Designing an antibody Fv against a DUF1858 domain-containing protein

The binder covers a largely helical surface of a DUF1858 domain-containing protein from Lactobacillales. This patch mixes nonpolar side chains with polar ones and with exposed backbone groups that can form hydrogen bonds.

Target sequence: MNNTIDLSQPVANLLDKNPELLELLVELGFAPLANPQMRETVGRQVSLIQGAAMHGLPIEKIRDILVANGYEVTGLGE

Starting Fv: VH: QVQLVQSGAEVKKPGASVKVSCKASGYTSTYAVSHWVRQAPGQGLEYMGWIILDNGLTNYAQKFQGRVTMTRDTSISTVYMEVRRLRSDDTAVYYCATYTYNYFVWGQGTLVTVSS VL: DIVMTQSPSSLSASVGDRVTITCRASQNINNFLHWYQHEPGKAPKLLIYAADNLEGGVTSRFSGSGSGTDFTLTISTLQPEDFATYYCLQSGPLIMTFGGGTKVDIK

Structure prediction before any mutation:
């Protein structure tokens, strides 16, 4: 389990390293990630930041929830 | 900070095409996604689709598949939305809305009137 | 695309009334349902995101509830500035869908 989540990385790459995040991200609003084909196509082309923008989700809320679940979060424009 | 300025109102005949531009002034992140929504007179909001500015990836609502094309020119911070084979029921105000990080910034709207 | 059925399409209410507006999704969208307030000539304003989370800066008179297919927006004590049209917006799949809207008018 990698403790650091880089929000600017393609989301499928993050899930390769942290497969346990899949259920959490789907619950947070990333419903297309439940589909493996979507993970391997769109998920290889978009970051969590871009995914949040696609779904109109506040990325800072997503960061806060990841931190609350014990992850260090990077890649949000500092 | 970021402001979206859309191209001016247009009057078109059925069967023609219209291309609406949406230019961001100020800062636009490479992570931005541009969404397009329209509102016909006396009707509610209708979602059309999105384009990711960084890579040009698009997705369109099923109603608009085959008639709508979204493109971008990142060198001038501009997104374009084109509707082809216009019908009278395409008369609407068209909005671009760009999401960066945690909020939408909306354009002022572009009235497109389709009349014979 | 997911169909959102919003009801009622309009309602008349007085200042101080409790108002409820509902949306039903054509398939399960978990909690990926958002509520917007819209006044003619202005951009839509986000009120509630992910079914029941109040957007920052939005008065606590607004609340949301529901999951799956059935969702409710509640205005606990209607104020003069709340007379507007309200829309639900689903973001479950890649393409969002608005409900038909609910116009809230003064009685």
């Amino acid at each position: 389990m990698n403790n650091t989540i880089d929000l600017s990385q393609p989301v499928a790459n993050l899930l390769d390293k942290n497969p346990e995040l899949l259920e959490l991200l789907v619950e947070l609003g990333f419903a297309p990630l439940a589909n493996p084909q979507m993970r391997e196509t769109v998920g290889r082309q978009v970051s969590l930041i871009q995914g949040a923008a696609m779904h109109g989700l506040p990325i800072e809320k997503i960061r806060d929830i990841l931190v609350a679940n014990g992850y260090e979060v990077t890649g949000l424009g500092e | 900070q970021v402001q979206l300025v859309q191209s001016g109102a247009e009057v078109k005949k059925p069967g023609a095409s219209v291309k609406v531009s949406c230019k961001a002034s100020g800062y636009t992140s490479t992570y931005a996604v541009s969404h397009w929504v329209r509102q016909a007179p006396g009707q509610g909001l209708e979602y059309m689709g999105w384009i990711i500015l960084d890579n040009g990836l698009t997705n369109y609502a099923q109603k608009f598949q085959g008639r709508v094309t979204m493109t971008r020119d990142t060198s001038i911070s501009t997104v374009y939305m084109e509707v082809r084979r216009l019908r009278s029921d395409d008369t609407a105000v068209y909005y671009c809305a760009t999401y960066t990080y945690n909020y939408f910034v909306w354009g002022q709207g572009t009235l497109v009137t389709v009349s014979s | 695309d997911i169909v959102m059925t919003q009801s009622p399409s309009s309602l008349s209410a007085s200042v101080g009334d409790r108002v409820t507006i509902t949306c039903r999704a054509s398939q399960n969208i978990n909690n990926f349902l958002h509520w917007y307030q819209h006044e003619p000539g202005k951009a839509p304003k986000l009120l509630i995101y992910a079914a029941d989370n109040l957007e920052g800066g939005v008065t606590s008179r607004f609340s949301g509830s529901g999951s799956g297919t059935d969702f409710t927006l509640t205005i606990s004590t209607l104020q003069p500035e709340d007379f507007a049209t309200y829309y639900c917006l689903q973001s479950g799949p890649l393409i969002m869908t608005f409900g038909g809207g609910t116009k809230v008018d003064i009685k």

Numbering runs sequentially along each chain. Binder residues are marked VH or VL, and unmarked residues belong to the target. All structures and effects here are computed predictions, untested by experiment. Each design is compared with the parent sequence, meaning the best one so far.

Design 1. What happens when VH N102I in CDR-H3 is paired with VL S91G in CDR-L3?

Prediction: Binding weakens, and the parent sequence stands. VH N102 originally rests against P58, while VL S91 contacts H55 and hydrogen-bonds to it through its own backbone. The variant cannot be placed reliably on the target, and neither substitution can be blamed individually.

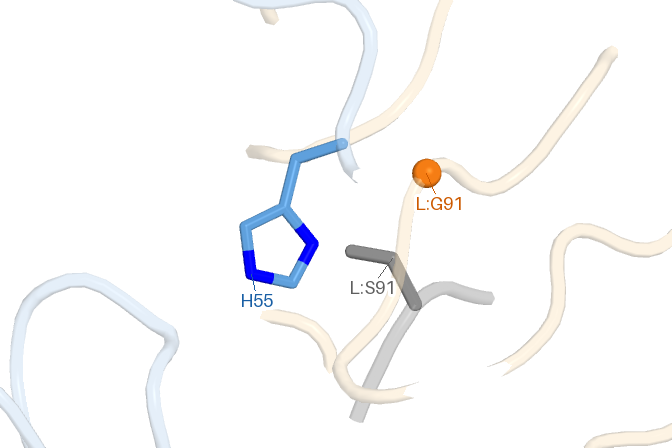
VL S91G beside target H55, with the old side chain gray, the new one orange and the target blue. These views use one predicted model apiece and draw its polar contacts as dashes; the description keeps to bonds found in a majority of the models.

Design 2. How does VH N55S in CDR-H2 affect binding?

Prediction: The effect is negative, so asparagine stays. VH N55 hydrogen-bonds to the backbone of Q45. Serine may be too short to reach it, although the modelled complex is too uncertain to confirm this.

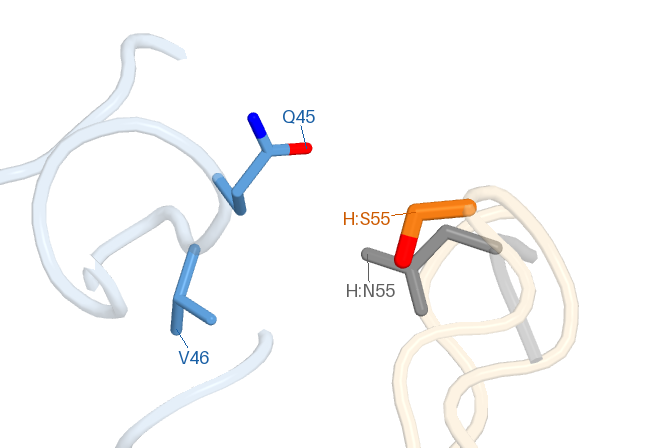
VH N55S with target Q45 and V46.

Design 3. What does VH T28I do in CDR-H1?

Prediction: It is advantageous and enters the parent sequence. Neither threonine nor the more hydrophobic isoleucine touches the target consistently, so the contacts do not explain the gain.

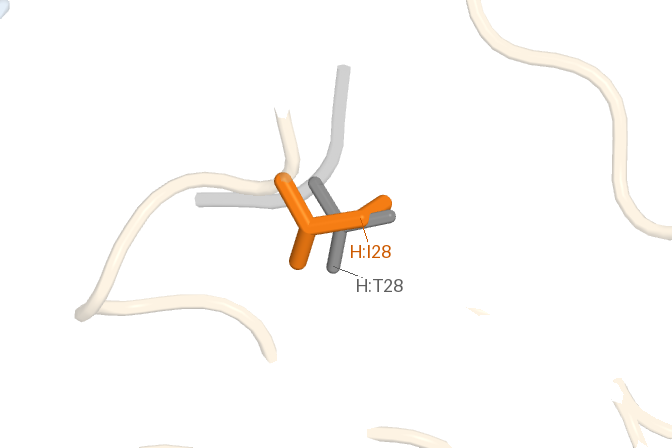
VH T28I, with no target residue near enough to draw.

Design 4. What follows from adding a hydroxyl in CDR-L1 with VL F32Y?

Prediction: The design binds worse and is dropped. Both rings lie against L28, G29 and L57. Tyrosine adds a hydrogen bond to the L28 backbone, and VH D54 gains one to Q50. The new bonds may not repay the cost of stripping water from the hydroxyl.

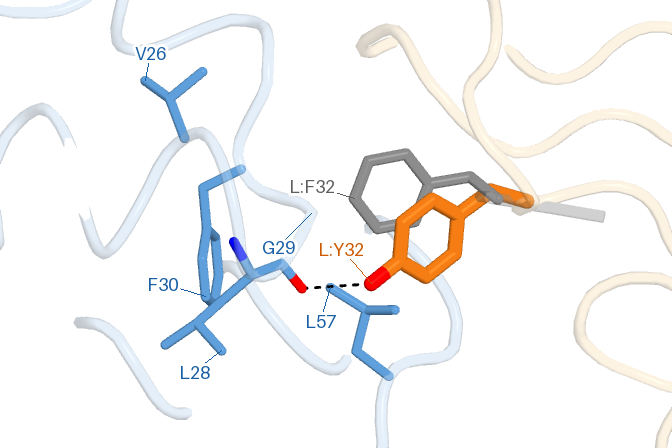
VL F32Y among target V26, L28, G29, F30 and L57.

Design 5. How does VL S91T fare in CDR-L3?

Prediction: It is damaging in this parent sequence, and serine remains. Threonine still contacts H55 and bonds to it through its own backbone, but serine's hydrogen bond to the H55 backbone disappears. VH Y101 also loses contact with L76. The extra methyl group may shift how the loops sit in this setting.

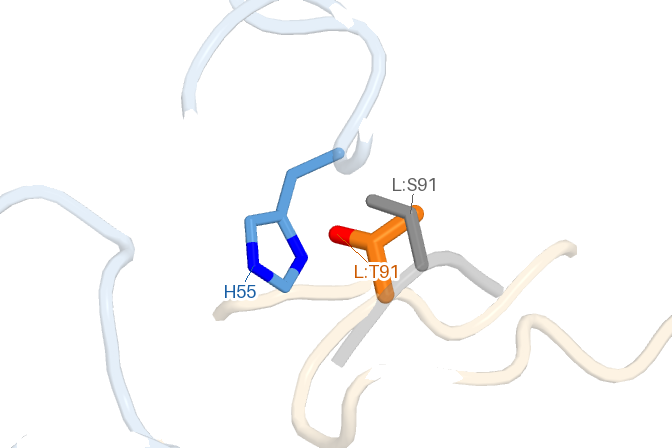
VL S91T next to target H55.

Design 6. What if VH V33G removes a side chain from CDR-H1?

Prediction: Binding weakens sharply, so valine is retained. VH V33 nestles against A53 and M54, whereas the glycine variant has no dependable bound structure. Glycine probably leaves a gap over these nonpolar helix residues and may loosen the loop.

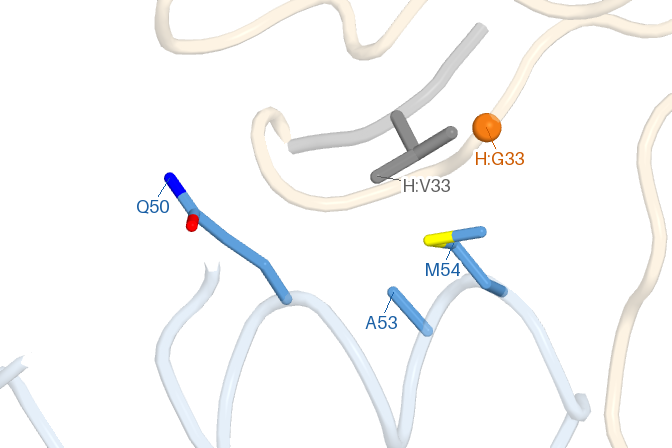
VH V33G with target Q50, A53 and M54.

Design 7. What comes of VH Y31D, also in CDR-H1?

Prediction: Binding strengthens, and the substitution is carried forward. Tyrosine lies across S8, I49 and Q50. Aspartate gives up S8, keeps the other contacts and hydrogen-bonds to Q50, as VH D54 now does too. A small hydrogen-bond acceptor seems to suit the glutamine amide better than a bulky ring does.

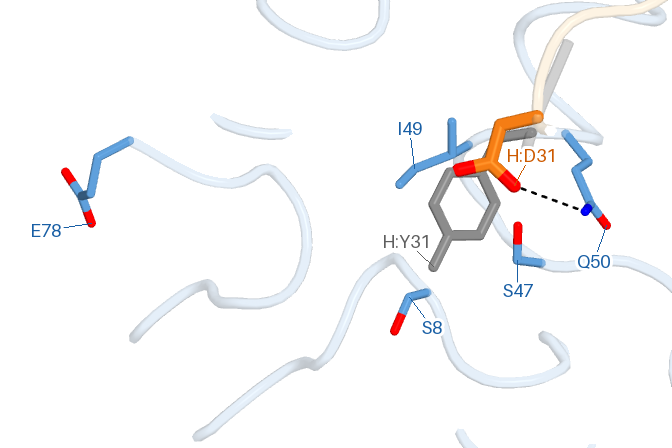
VH Y31D near target S8, I49 and Q50.

Design 8. What is the effect of the framework substitution VL Y49R?

Prediction: The effect is positive, and arginine joins the parent sequence. Tyrosine presses on P58 and K61, while arginine only grazes P58. Elsewhere, VH Y99 gains a hydrogen bond to the G56 backbone and VL F32 reaches E27, while VH N102 loses a hydrogen bond to E60 and VL S91 stops packing against H55. The benefit may come from this wider rearrangement.

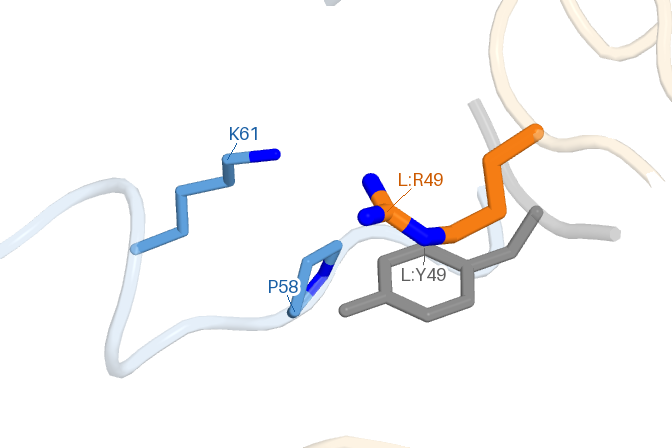
VL Y49R beside target P58 and K61.

Design 9. How does the interface respond to VH Y101V in CDR-H3?

Prediction: The design binds worse, so tyrosine stays. VH Y101 covers I49, I59 and L76 and forms a backbone-to-backbone hydrogen bond with I59. Valine merely brushes the stretch from L57 to E60, and VL F32 loses E27. Valine is probably too small to span this hydrophobic patch.

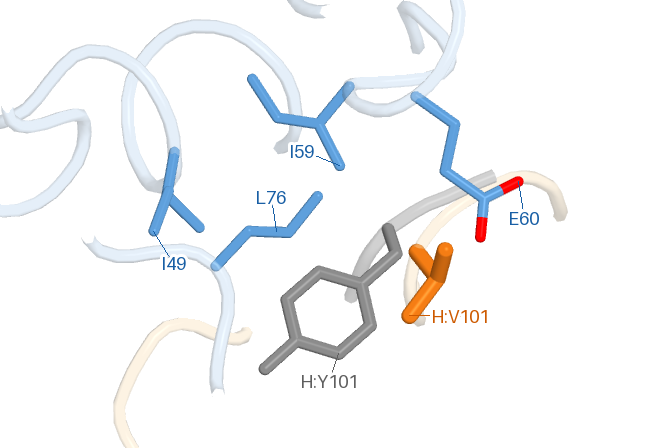
VH Y101V with target I49, I59, E60 and L76.

Design 10. What results from combining VH N55H in CDR-H2 with VL P93I in CDR-L3?

Prediction: The pair is damaging and is discarded. The new histidine preserves the bond to the Q45 backbone and adds one to Q50. Isoleucine, like proline, scarcely meets P32 and H55 of the target, and VL F32 loses E27. These contacts do not reveal which substitution is responsible.

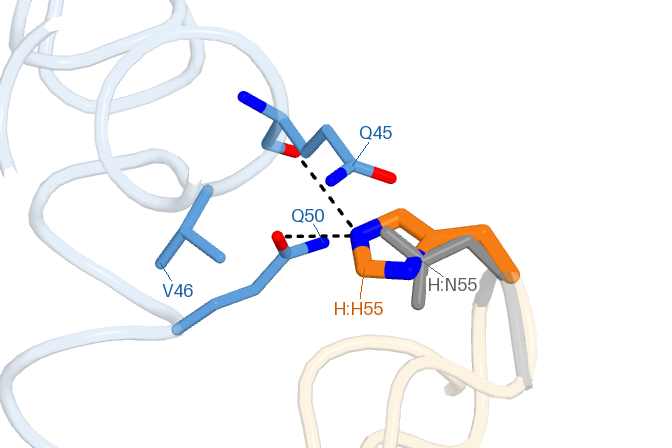
VH N55H near target Q45, V46 and Q50.

Design 11. What does a longer polar side chain, VL S91Q, do in CDR-L3?

Prediction: It weakens binding and is not kept. Glutamine retains the bond from its own backbone to H55, but swaps the bond to the H55 backbone for one to the G29 backbone. VH N102 regains its bond to E60, while VL L94 loses P32. The extra length may displace the loop.

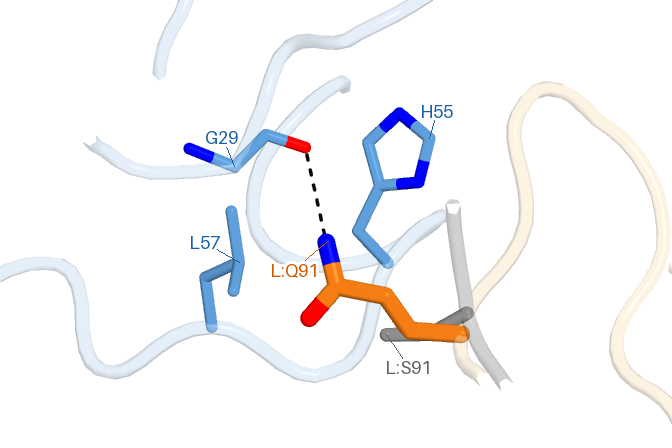
VL S91Q among target G29, H55 and L57.

Design 12. What if VH D54N neutralizes a charge in CDR-H2?

Prediction: The effect is strongly negative, and aspartate remains. Either residue hydrogen-bonds to Q50. VH I52 loses contact with M54, and VH N102 gains a bond to E60. The charge may matter, but these modest contact changes do not account for so large a drop.

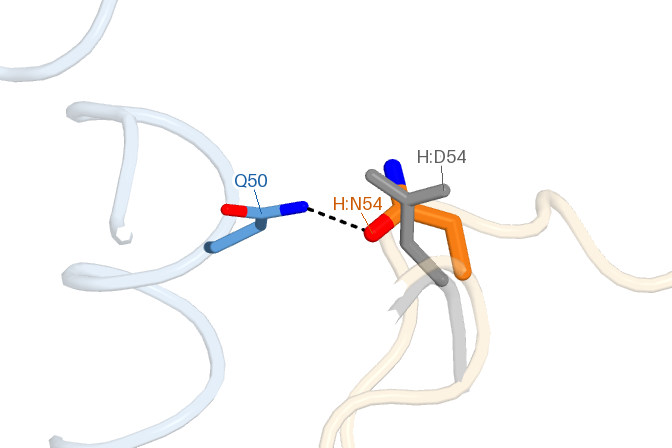
VH D54N beside target Q50.

Design 13. How do VH N102S in CDR-H3 and VL S91T in CDR-L3 behave together?

Prediction: The design binds better, and both enter the parent sequence. VH N102 rests on E60, whereas serine only skims P58 and E60. VL T91 keeps the hydrogen bonds to H55, including the one lost in design 5, and the VL G92 backbone adds another. Since VL S91T alone is unfavorable in that earlier setting, its effect may depend on the surrounding sequence. Neither substitution can take sole credit.

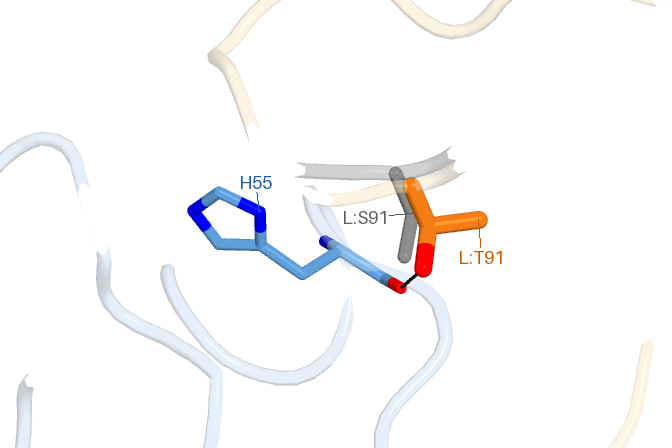
VL S91T with target H55.

Design 14. What happens with VH Y101I in CDR-H3 plus VL G92F in CDR-L3?

Prediction: The combination is severely damaging and is dropped. In the parent sequence, VH Y101 spans I49, I59 and L76, and the VL G92 backbone bonds to H55. No trustworthy arrangement emerges for the variant. Isoleucine, like valine, may be a poor replacement for the broad ring.

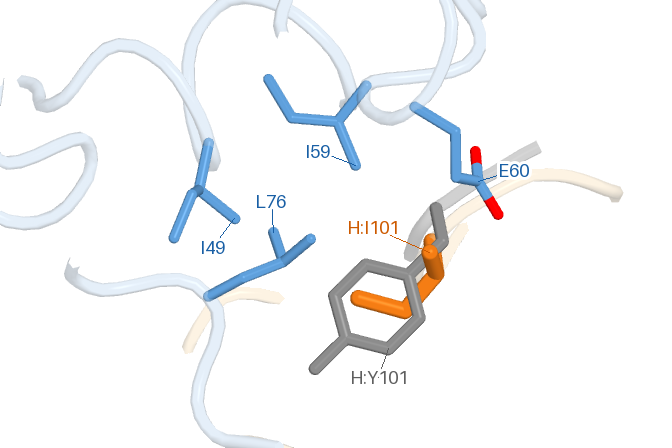
VH Y101I near target I49, I59, E60 and L76.

Design 15. What does VL G92F do by itself?

Prediction: It weakens binding, so glycine stays. Phenylalanine preserves the backbone bond to H55 and adds contact with A31, so the cost may lie in losing glycine's conformational freedom. The greater drop in design 14 suggests that VH Y101I adds harm there.

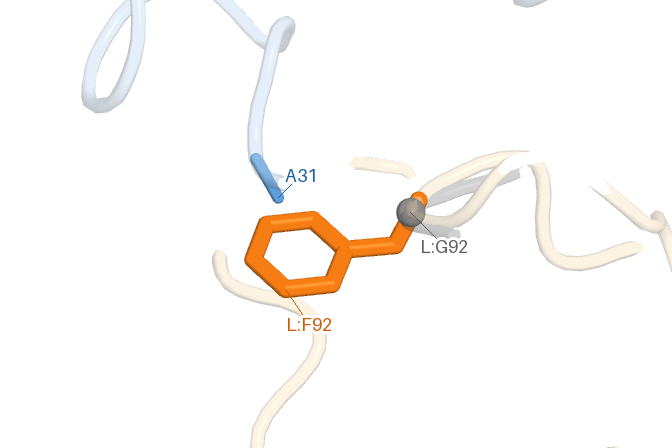
VL G92F beside target A31.

Design 16. What is the outcome of VH D31Y/Y99I, in CDR-H1 and CDR-H3?

Prediction: The design binds far worse, leaving the parent sequence unchanged. The reversion removes the aspartate that bonds to Q50. Isoleucine replaces a tyrosine that lies against A53, G56 and L57 and bonds to the G56 and L57 backbone. Both losses plausibly matter, but their shares are unknown and the variant's placement is uncertain.

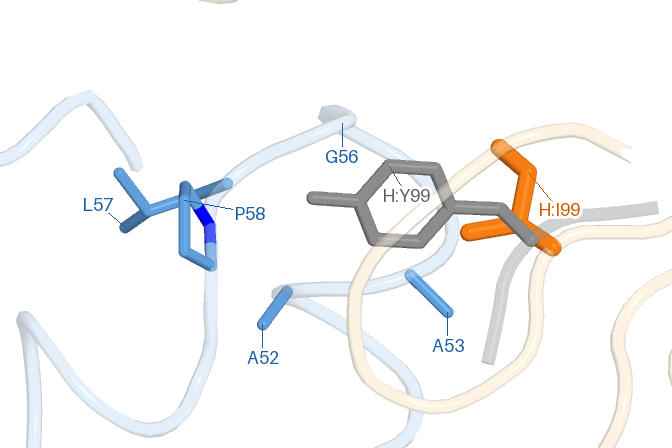
VH Y99I among target A52, A53, G56, L57 and P58.

The best overall is design 13, carrying VH T28I/Y31D/N102S and VL Y49R/S91T. It is predicted to bind far better than the starting Fv, with a confidently modelled interface.

Final sequence: VH: QVQLVQSGAEVKKPGASVKVSCKASGYISTDAVSHWVRQAPGQGLEYMGWIILDNGLTNYAQKFQGRVTMTRDTSISTVYMEVRRLRSDDTAVYYCATYTYSYFVWGQGTLVTVSS VL: DIVMTQSPSSLSASVGDRVTITCRASQNINNFLHWYQHEPGKAPKLLIRAADNLEGGVTSRFSGSGSGTDFTLTISTLQPEDFATYYCLQTGPLIMTFGGGTKVDIK

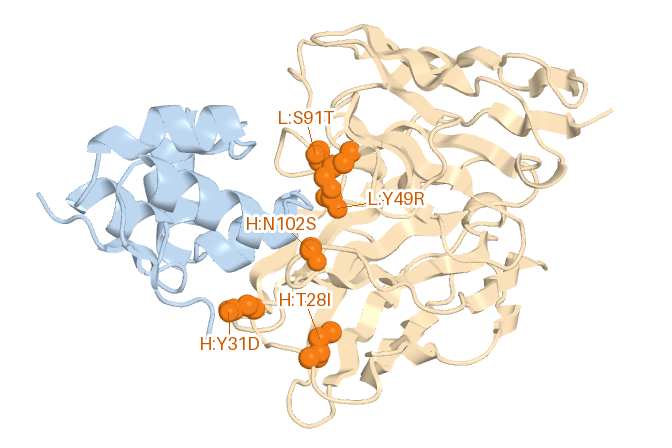
The whole final complex, with the target pale blue, the binder pale orange and the substituted side chains as orange spheres.

Against this target, the predictions favor nonpolar packing combined with hydrogen bonds to exposed backbone. VH V33, VH H35, VH W50 and VH I52 together cover A53 and M54. The tyrosines VH Y99 and VH Y101 bond to the backbone between G56 and I59, with the latter's ring covering I49, I59 and L76. VL F32 lies along E27 to G29, and VL L94 meets P32 and M38.

Among polar contacts, the predictions favor the aspartates VH D31 and VH D54 around Q50, and VH N55 at the Q45 backbone. Target H55 appears best served by small residues, VL G92 and VL T91, the latter accompanied by VH S102. VL R49, which bonds to the G56 backbone in the final model, is also favored, as is VH I28 despite making no steady contact.

The predictions argue against shrinking VH V33 or VH Y101, neutralizing VH D54, adding a hydroxyl to VL F32, or placing large side chains at VL positions 91 and 92. An extra contact alone is no reason to expect stronger binding.